# Reading a strand-and-helix minibinder against 2-dehydropantoate 2-reductase

The target is 2-dehydropantoate 2-reductase from Bacillales, an enzyme of the pathway that makes pantothenate (vitamin B5). The chain used here may be only one domain of it.

Target sequence: MNVSVIGGGAIGLLYAARLAMSGNRVQVWTRTEDQALALQAKGIVLLERHVSAVVHVEARTALTAESLGAKTMDSDLILLTVKQPHINEDLMMLLQHIAKPGTMVLCLQNGIGHMDKLRSRLPQLSFAAAVTTEGALREDSCTVNHTGHGELWIEKMGETHIPSGMAENLAIKQKMFVQHLESAGIKAFLSNEMNNRIYQKLLINSVINPLTALYGVKNGELPSDPLRRSLMFAVYKESSLILAAAGLAGDTDHWERVLAVCASTADNESSMLRDVRAGRRTEIDWINGGISALASEHEMAAPLNDSVTALINALST

The site combines three surfaces. One is a strand, V51 to V55, flanked by H50 and H56, with L46, E48 and R49 close by. The second is a helical patch, R18, A20, M21 and S22, followed by G23. The third is a short stretch from E182 to G185. It is a mixed surface: apolar side chains in the middle, with charged and polar groups around them.

The binder is a 64-residue minibinder.

Starting sequence: MRVELAFEGGDIITFTVNDDGSKELEIRGFRETREQAEELRRLHREGRLDMRIFYRLFRRLIWD

In silico complex, binder last:
């Protein structure tokens, strides 16, 4: 199977290495030429618990139209692993260049707002939302440490509105893609309740990510202080009410889930804290800013989500 | 396509599929991977080794 992985971050490198090792043709598209050259020379270094793998893959930069060139590989599957700020017009041009009829694009971004943008700009492509719970840390431009086993949940593309053979063909392709992902050691599942999964992850991230980034603390250190914990609950309460109005199911204790994630990842820096420390643009506009947009759609106020969005954006100025 | 596996006990196994379709197998050490290494050599001699079979023999050791 021909797989394009767009993005050389931790998740992109992890999935690229696993898919290549299992016998797929994998091409990695990086934002910088330096990373593409490094991957061409060294391959992906994948660190697992008891083994390290060096996996040589094709790598190219998406930096310029000349690097896109003529189509050299038509993709069966595209893993879109770039962070939300990098979903721009250059990315749209890349997708048009490497896709073919029947290509499915898995969108692995944190936060919300990107799916409507992608589908509106490229209505001829099939975009499926996906949520990964894999723990991975990129240690350098070629090295990814697989720090925690997880799952990949993929939006099940419905056929209910298309009684022709078109919806059937897409469903057959999704089952085939899941089989290839599972062969690569990726625990992949199709879900028809993908919005609920997205909102659960969004709720947790809307509490943990901005507050860890503002306080400069690891995930476990966030709830250990009573004042931090009180602020966590205030943000949680606002976010949970807005997400419930947007359709998040209320049949679980989501607050206890936030605390459980802090405990199970206690020694980790959040991805947002890492971005702030590196001087990189964060995903705050698509996490807490995404919740603020949902609040506006439902005629609700989101003063805490608005405030943490502004505070985080001011850190990178 | 090239994959090198370096195991905690010191074994190193490298499998290469070149652009012309030729295949190279290199094995260093026979500690924790001895059974897999013997099977790989047999499959390679028989011309039956590909990247998919290579990964299948090691997938439990790679990610378990």
């Amino acid at each position: 199977m021909n797989v394009s992985v767009i993005g050389g971050g931790a998740i992109g490198l992890l999935y690229a290495a696993r898919l290549a090792m299992s016998g797929n043709r994998v091409q990695v598209w990086t934002r910088t030429e330096d990373q593409a050259l490094a991957l061409q020379a060294k391959g992906i270094v994948l660190l697992e618990r008891h083994v390290s793998a060096v996996v040589h893959v094709e790598a190219r930069t998406a930096l310029t139209a000349e690097s896109l060139g003529a189509k050299t590989m038509d993709s069966d599957l595209i893993l879109l692993t770039v962070k939300q700020p990098h979903i721009n017009e250059d990315l749209m041009m890349l997708l048009q260049h490497i896709a073919k009829p029947g290509t499915m694009v898995l969108c692995l971004q944190n936060g919300i707002g990107h799916m409507d943008k992608l589908r509106s700009r490229l209505p001829q492509l099939s975009f499926a939302a996906a949520v990964t719970t894999e723990g991975a840390l990129r240690e350098d431009s070629c090295t990814v440490n697989h720090t925690g086993h997880g799952e990949l949940w993929i939006e099940k593309m419905g056929e209910t509105h298309i009684p022709s053979g078109m919806a059937e063909n897409l469903a057959i392709k999704q089952k085939m893609f899941v089989q290839h992902l599972e062969s690569a050691g990726i625990k992949a599942f199709l879900s028809n309740e993908m919005n609920n999964r997205i909102y659960q992850k969004l709720l947790i991230n809307s509490v943990i990510n901005p507050l860890t980034a503002l306080y400069g603390v690891k995930n476990g250190e966030l709830p250990s202080d009573p004042l931090r914990r009180s602020l966590m609950f205030a943000v949680y309460k606002e976010s949970s009410l807005i997400l419930a109005a947007a359709g998040l199911a209320g049949d679980t204790d989501h607050w206890e889930r936030v605390l459980a994630v802090c405990a199970s990842t206690a020694d980790n820096e959040s991805s947002m804290l890492r971005d702030v420390r590196a001087g990189r643009r964060t995903e705050i506009d698509w996490i807490n800013g995404g919740i603020s947009a949902l609040a506006s759609e439902h005629e609700m106020a989101a003063p805490l989500n608005d405030s943490v969005t502004a505070l985080i954006n001011a850190l990178s100025t | 396509m090239r994959v090198e596996l370096a195991f905690e006990g010191g074994d190193i196994i490298t499998f290469t599929v070149n652009d012309d379709g030729s295949k190279e197998l290199e094995i260093r050490g026979f500690r924790e991977t001895r059974e897999q290494a013997e099977e790989l050599r047999r499959l390679h001699r028989e011309g039956r080794l590909d990247m998919r079979i290579f990964y299948r023999l090691f997938r439990r050791l790679i990610w378990d």

Its strand 1 (M1 to F7) pairs backbone to backbone with the target strand, and E8 continues that pairing in the loop just after. Helix 2 supplies M51, Y55, I62 and W63, which reach the helical patch, G23, V51 and the 184–185 stretch. Structures and outcomes alike are computed: the direction of each change in binding is a prediction that no experiment has checked.

Each design below makes one replacement in the baseline, meaning the best-ranked design up to that point. The starting design is the first baseline.

## 1. I62Y

This design replaces I62, near the end of binder helix 2, with tyrosine. Its predicted affinity is higher, so it becomes the baseline. I62 packs against target V51. Y62 keeps that contact and adds E48. A plausible reason is that a larger aromatic ring covers more surface while its hydroxyl tolerates a charged neighbor. Elsewhere, M51 now also packs on M21, and the R59 side chain hydrogen-bonds to the backbone of E182.

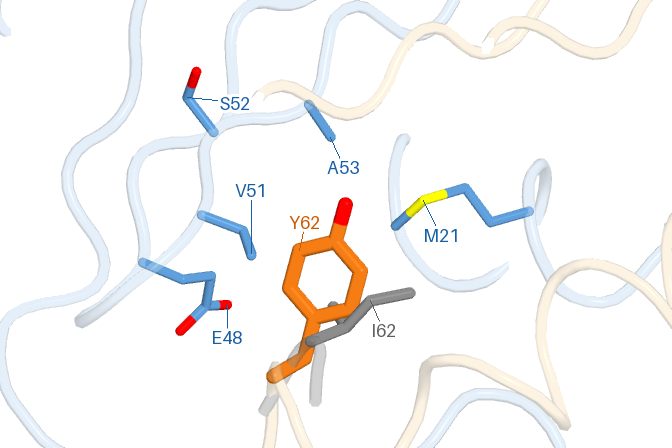
Close-up of I62Y, with the old side chain in gray, the new one in orange and target residues M21, E48, V51, S52 and A53 in blue. These views use one predicted model apiece and draw its polar contacts as dashes; the text counts only contacts that most of the models share.

## 2. E8F

This design replaces E8, in the binder loop after strand 1, with phenylalanine. It ranks far lower in silico, and the baseline stays as it is. E8 pairs with target H50 through its backbone, and also hydrogen-bonds to and packs against that histidine. F8 keeps only the backbone pairing. Phenylalanine has no polar group to offer H50, which probably accounts for part of the loss. W63 also shifts, leaving G185 for E48 and V51.

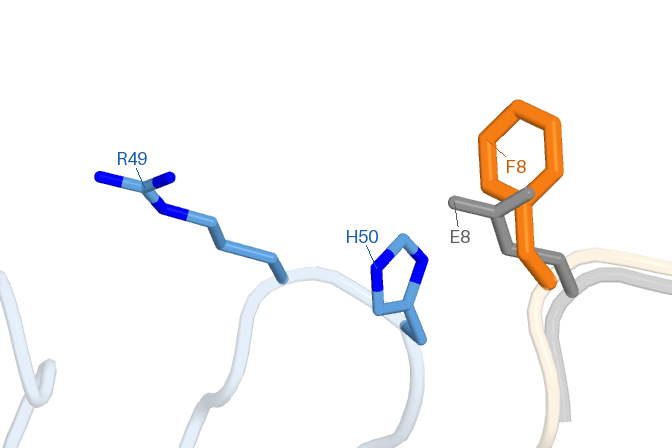
Close-up of E8F beside target residues R49 and H50.

## 3. R59T

This design replaces R59, on binder helix 2, with threonine. Predicted affinity is much lower, and the baseline is unchanged. The R59 side chain hydrogen-bonds to the backbone of target E182, whereas T59 makes no lasting contact with the target. Threonine is much shorter than arginine and carries no charge, so it likely cannot reach what arginine reaches.

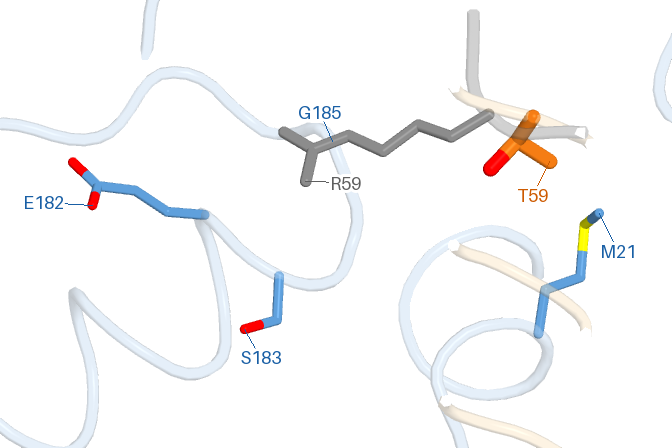
Close-up of R59T with target residues M21, E182, S183 and G185.

## 4. E4K

This design replaces E4, in the middle of binder strand 1, with lysine, reversing the charge. Predicted affinity is essentially unchanged, and the replacement is not carried forward. The backbone pairing with target V54 is the only contact listed at this position, and it survives. That may be why the swap matters so little. W63 moves off G185 and toward E48 and V51, with no visible net effect on the ranking.

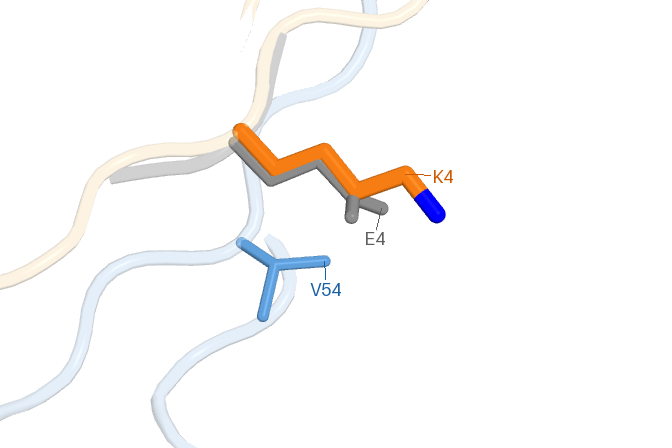
Close-up of E4K with target residue V54.

## 5. R59V

This design returns to R59 on helix 2 and installs valine. It underperforms the baseline by a wide margin in silico and is dropped. The hydrogen bond to the backbone of E182 disappears, and V59 only grazes M21. W63 gains contacts with M21, L46 and E48 but gives up H149 and G185, while V3 loses V55. Valine's side chain cannot hydrogen-bond at all, so the new contacts made by W63 apparently do not make up for losing arginine.

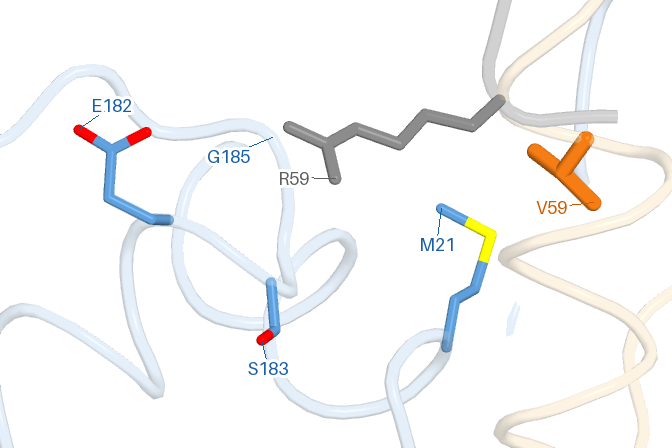
Close-up of R59V with target residues M21, E182, S183 and G185.

## 6. R2S

This design replaces R2, near the start of binder strand 1, with serine. It ranks lower than the baseline, which stays in place. The contacts do not explain why: R2 and S2 both pair with target H56 through the backbone, and both pack against it. Serine is smaller and uncharged, but nothing in the modelled interface ties the drop to either property.

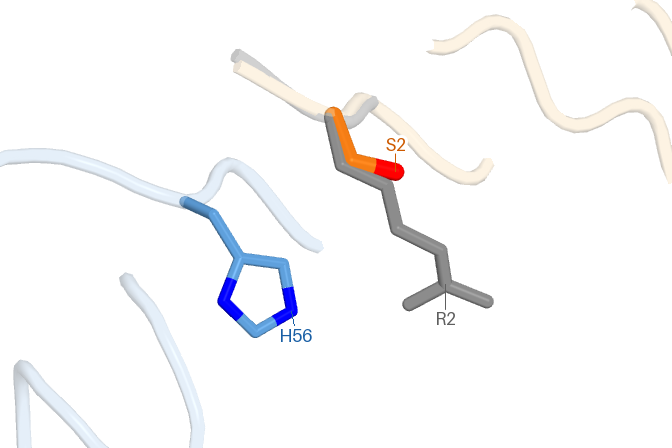
Close-up of R2S with target residue H56.

## 7. L5R

This design replaces L5, in binder strand 1, with arginine. Predicted affinity falls sharply, and the baseline remains. L5 packs against target A53. With R5, the prediction no longer settles on a binding arrangement it can trust, so there are no new contacts to interpret. A long, charged side chain is likely a poor match for a spot beside a small apolar alanine.

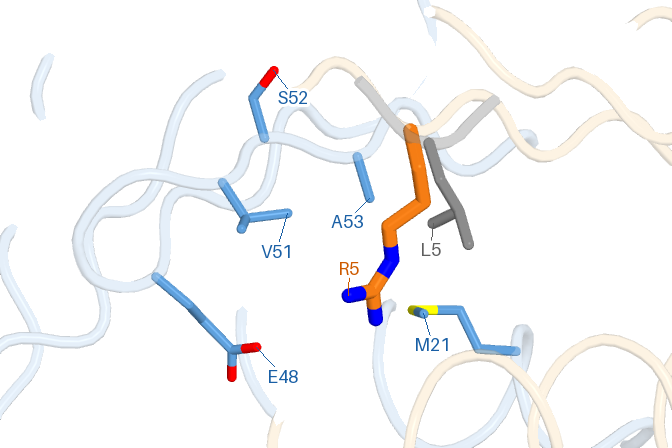
Close-up of L5R with target residues M21, E48, V51, S52 and A53.

## 8. L5M

This design keeps position 5 apolar, replacing L5 with methionine. Even so, it underperforms the baseline in silico, though less severely than the arginine version, and is not kept. M5 sits only loosely near V51, S52 and A53, where leucine packs firmly on A53. Staying apolar is apparently not enough here; side-chain shape may matter too. W63 also trades H149 and G185 for E48 and V51, so the cause is not cleanly isolated.

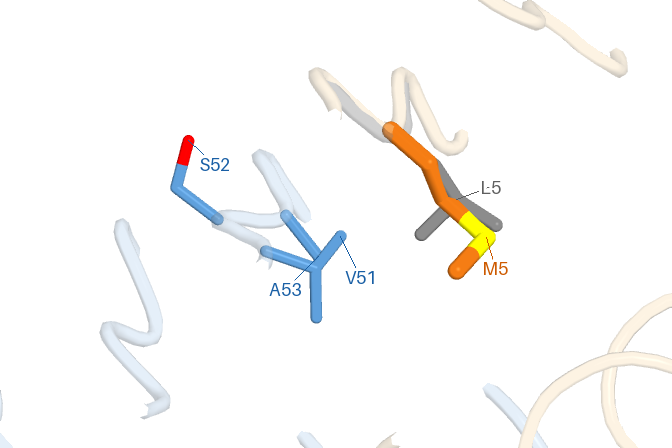
Close-up of L5M with target residues V51, S52 and A53.

## 9. Y55S

This design replaces Y55, on binder helix 2, with serine. Its predicted affinity is lower, and the baseline holds. Y55 packs against target M21, S22 and A184, and its side chain hydrogen-bonds to the backbone of A184. S55 still packs on M21 and hydrogen-bonds to that residue's backbone, but the contacts with S22 and A184 are gone. The likely reason is size: serine is too small to span both parts of the site.

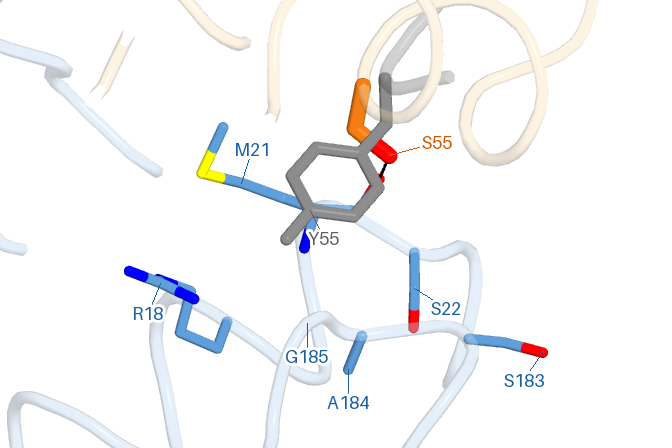
Close-up of Y55S with target residues R18, M21, S22, S183, A184 and G185.

## 10. M51E

This design replaces M51, on binder helix 2, with glutamate. It ranks far below the baseline, which is retained. M51 packs against target M21 and G23, while E51 keeps only G23. Putting a negative charge where an apolar side chain meets M21 is probably unfavorable. M1 also loses its contact with A20. W63 gains a hydrogen bond to E48, which does not rescue the prediction.

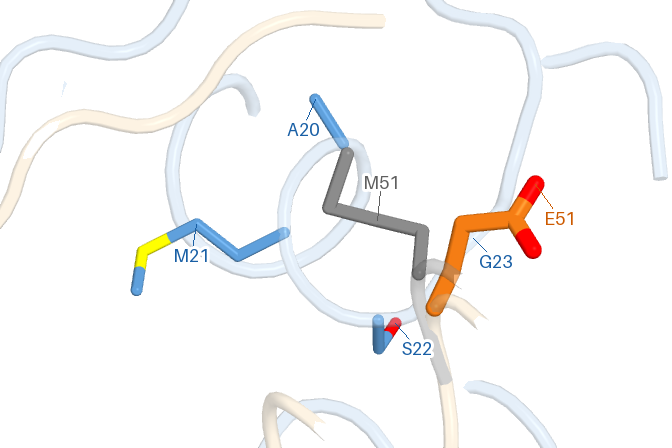
Close-up of M51E with target residues A20, M21, S22 and G23.

## 11. A6Y

This design replaces A6, in binder strand 1, with tyrosine. It outperforms the baseline in silico and takes its place. The backbone pairing with target S52 is kept, and the new side chain packs against V54, which alanine does not do. A large aromatic ring next to a valine is a reasonable source of the gain. Neighbors change as well: E4 now packs on V54 and hydrogen-bonds to H56, and W63 hydrogen-bonds to E48 while leaving H149 and G185.

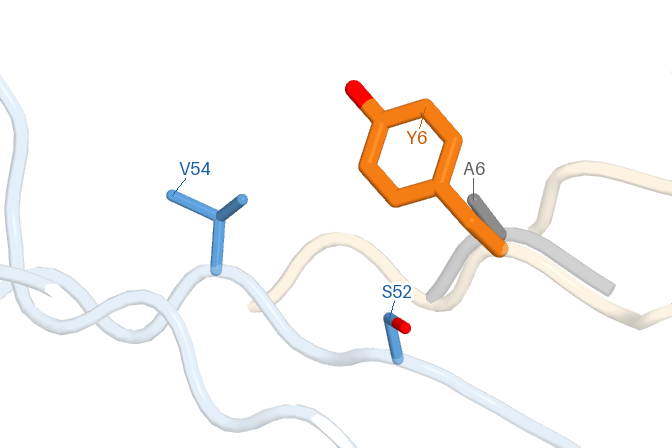
Close-up of A6Y with target residues S52 and V54.

## 12. R31P

This design replaces R31, in a binder loop ahead of helix 1, with proline. Predicted affinity is lower, and the baseline with Y6 and Y62 stays. Neither R31 nor P31 has a lasting contact with the target. The only listed shift is at W63, which gains M21 and loses its hydrogen bond to E48. That is too little to explain the result with any confidence.

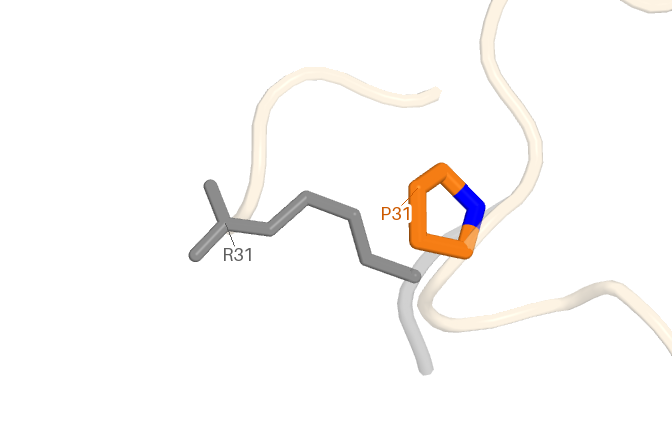
Close-up of R31P, where no target residue is close enough to be drawn.

## 13. Q36F

This design replaces Q36, on binder helix 1, with phenylalanine. It ranks higher than the baseline and replaces it. Neither side chain touches the target, so any benefit must be indirect. Several contacts do move: the E8 side chain gains a hydrogen bond to the backbone of H50, and F58 packs on V51. W63 lets go of V51 and of its hydrogen bond to E48, and R59 comes close to R18, a like charge. How position 36 brings this about is not visible in the contacts.

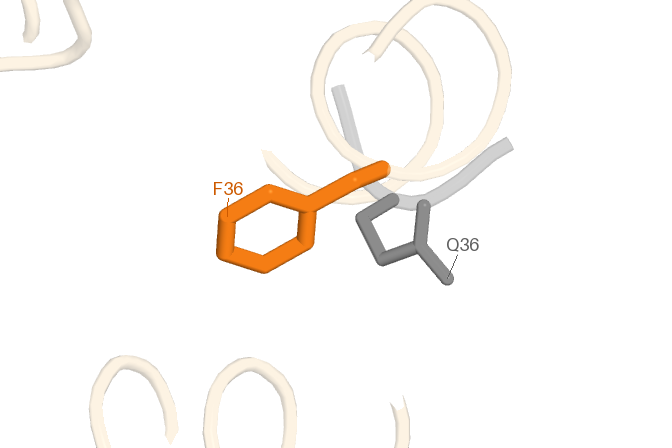
Close-up of Q36F, where no target residue is close enough to be drawn.

## 14. Y62F

This design revisits position 62 on helix 2, replacing Y62 with phenylalanine. The prediction is lower affinity, and tyrosine stays in the baseline. F62 still packs on target V51 and adds R49, so the ring itself does not lose contact. What goes missing is the hydroxyl, and its polarity may suit this partly charged edge of the site, although no hydrogen bond is listed for it. The E8 hydrogen bond to the backbone of H50 and the W63 contact with M21 are lost too.

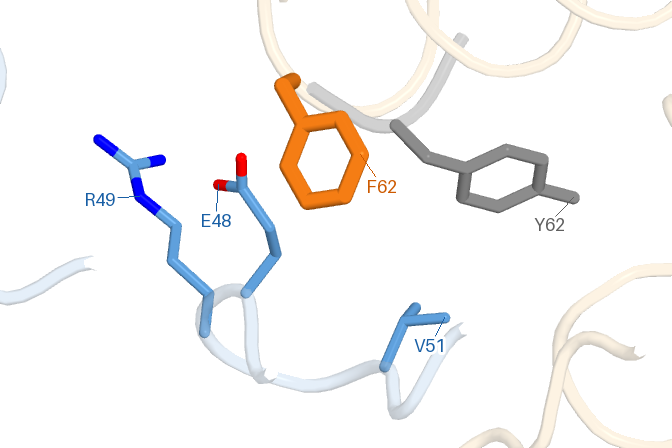
Close-up of Y62F with target residues E48, R49 and V51.

## 15. R59P

This design replaces R59 on helix 2 with proline. It falls far behind the baseline in silico and is discarded. In the current baseline, the R59 side chain hydrogen-bonds to the backbone of target S183 and packs on G185, despite sitting near the like-charged R18. P59 has no lasting contact with the target. Escaping the like charge evidently does not offset losing arginine's reach and polarity. E8 also loses its hydrogen bond to the backbone of H50.

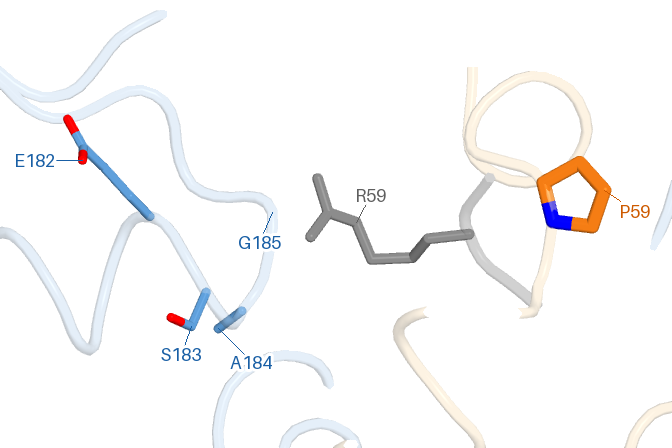
Close-up of R59P with target residues E182, S183, A184 and G185.

## 16. R59Q

This design replaces R59 with glutamine, which is polar but uncharged. Once more predicted affinity is much lower, and arginine stays. Q59 hovers loosely near E182, S183, A184 and G185 without arginine's hydrogen bond or packing. Glutamine is shorter than arginine, so polarity alone is probably not enough at this position. F58 gains M21, while E8 again loses its hydrogen bond to the backbone of H50.

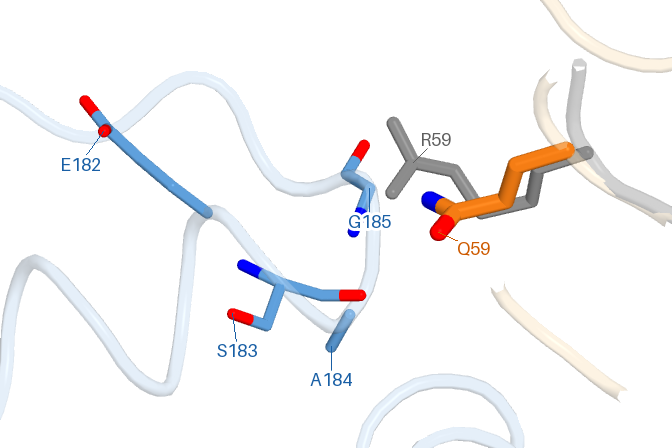
Close-up of R59Q with target residues E182, S183, A184 and G185.

## The best-ranked design

The overall best is the design that carries I62Y, A6Y and Q36F together. Its predicted affinity is far higher than that of the starting design, and its modelled interface is a confident one.

Final sequence: MRVELYFEGGDIITFTVNDDGSKELEIRGFRETREFAEELRRLHREGRLDMRIFYRLFRRLYWD

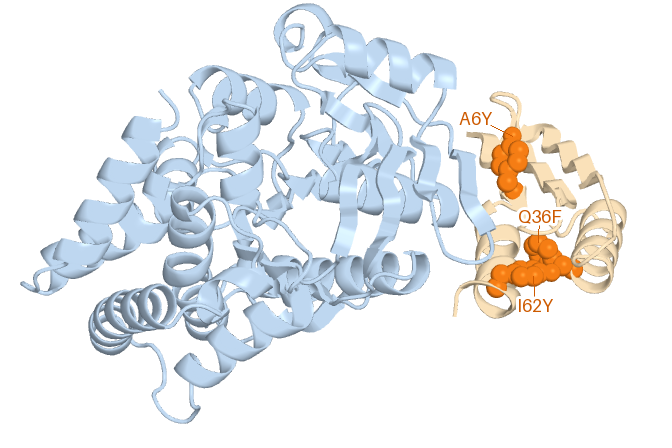
The whole final complex, with the target in pale blue, the binder in pale orange and the side chains that differ from the start as orange spheres.

## What this target wants from a binder

The predictions favor a binder strand that pairs with V51 to V55 and carries well-chosen side chains. Position 5 favors leucine against A53; arginine is much worse there and methionine is also worse. Position 6 favors a large aromatic that can pack on V54, though only tyrosine is tried. Position 4 tolerates either charge, at least before Y6 is present. Position 2 favors arginine over serine, for reasons the contacts do not show.

At the end of that strand, position 8 favors an acidic, hydrogen-bonding side chain for H50, and an aromatic without polar groups is best avoided.

On helix 2, position 59 gives the most consistent lesson: threonine, valine, proline and glutamine all rank far below arginine, which is long, charged and able to reach the backbone around E182 and S183. Position 51 favors an apolar side chain against M21 and G23, and a negative charge there is best avoided. Position 55 favors a tyrosine large enough to touch both M21 and A184. Position 62 favors tyrosine over both isoleucine and phenylalanine, which points to a ring plus a polar group near V51 and E48.

Positions away from the interface count as well. Phenylalanine at 36 helps and proline at 31 hurts in the predictions, but neither effect is explained by direct contact. W63 shifts its contacts in many of these designs and is never replaced itself, so its own contribution remains open.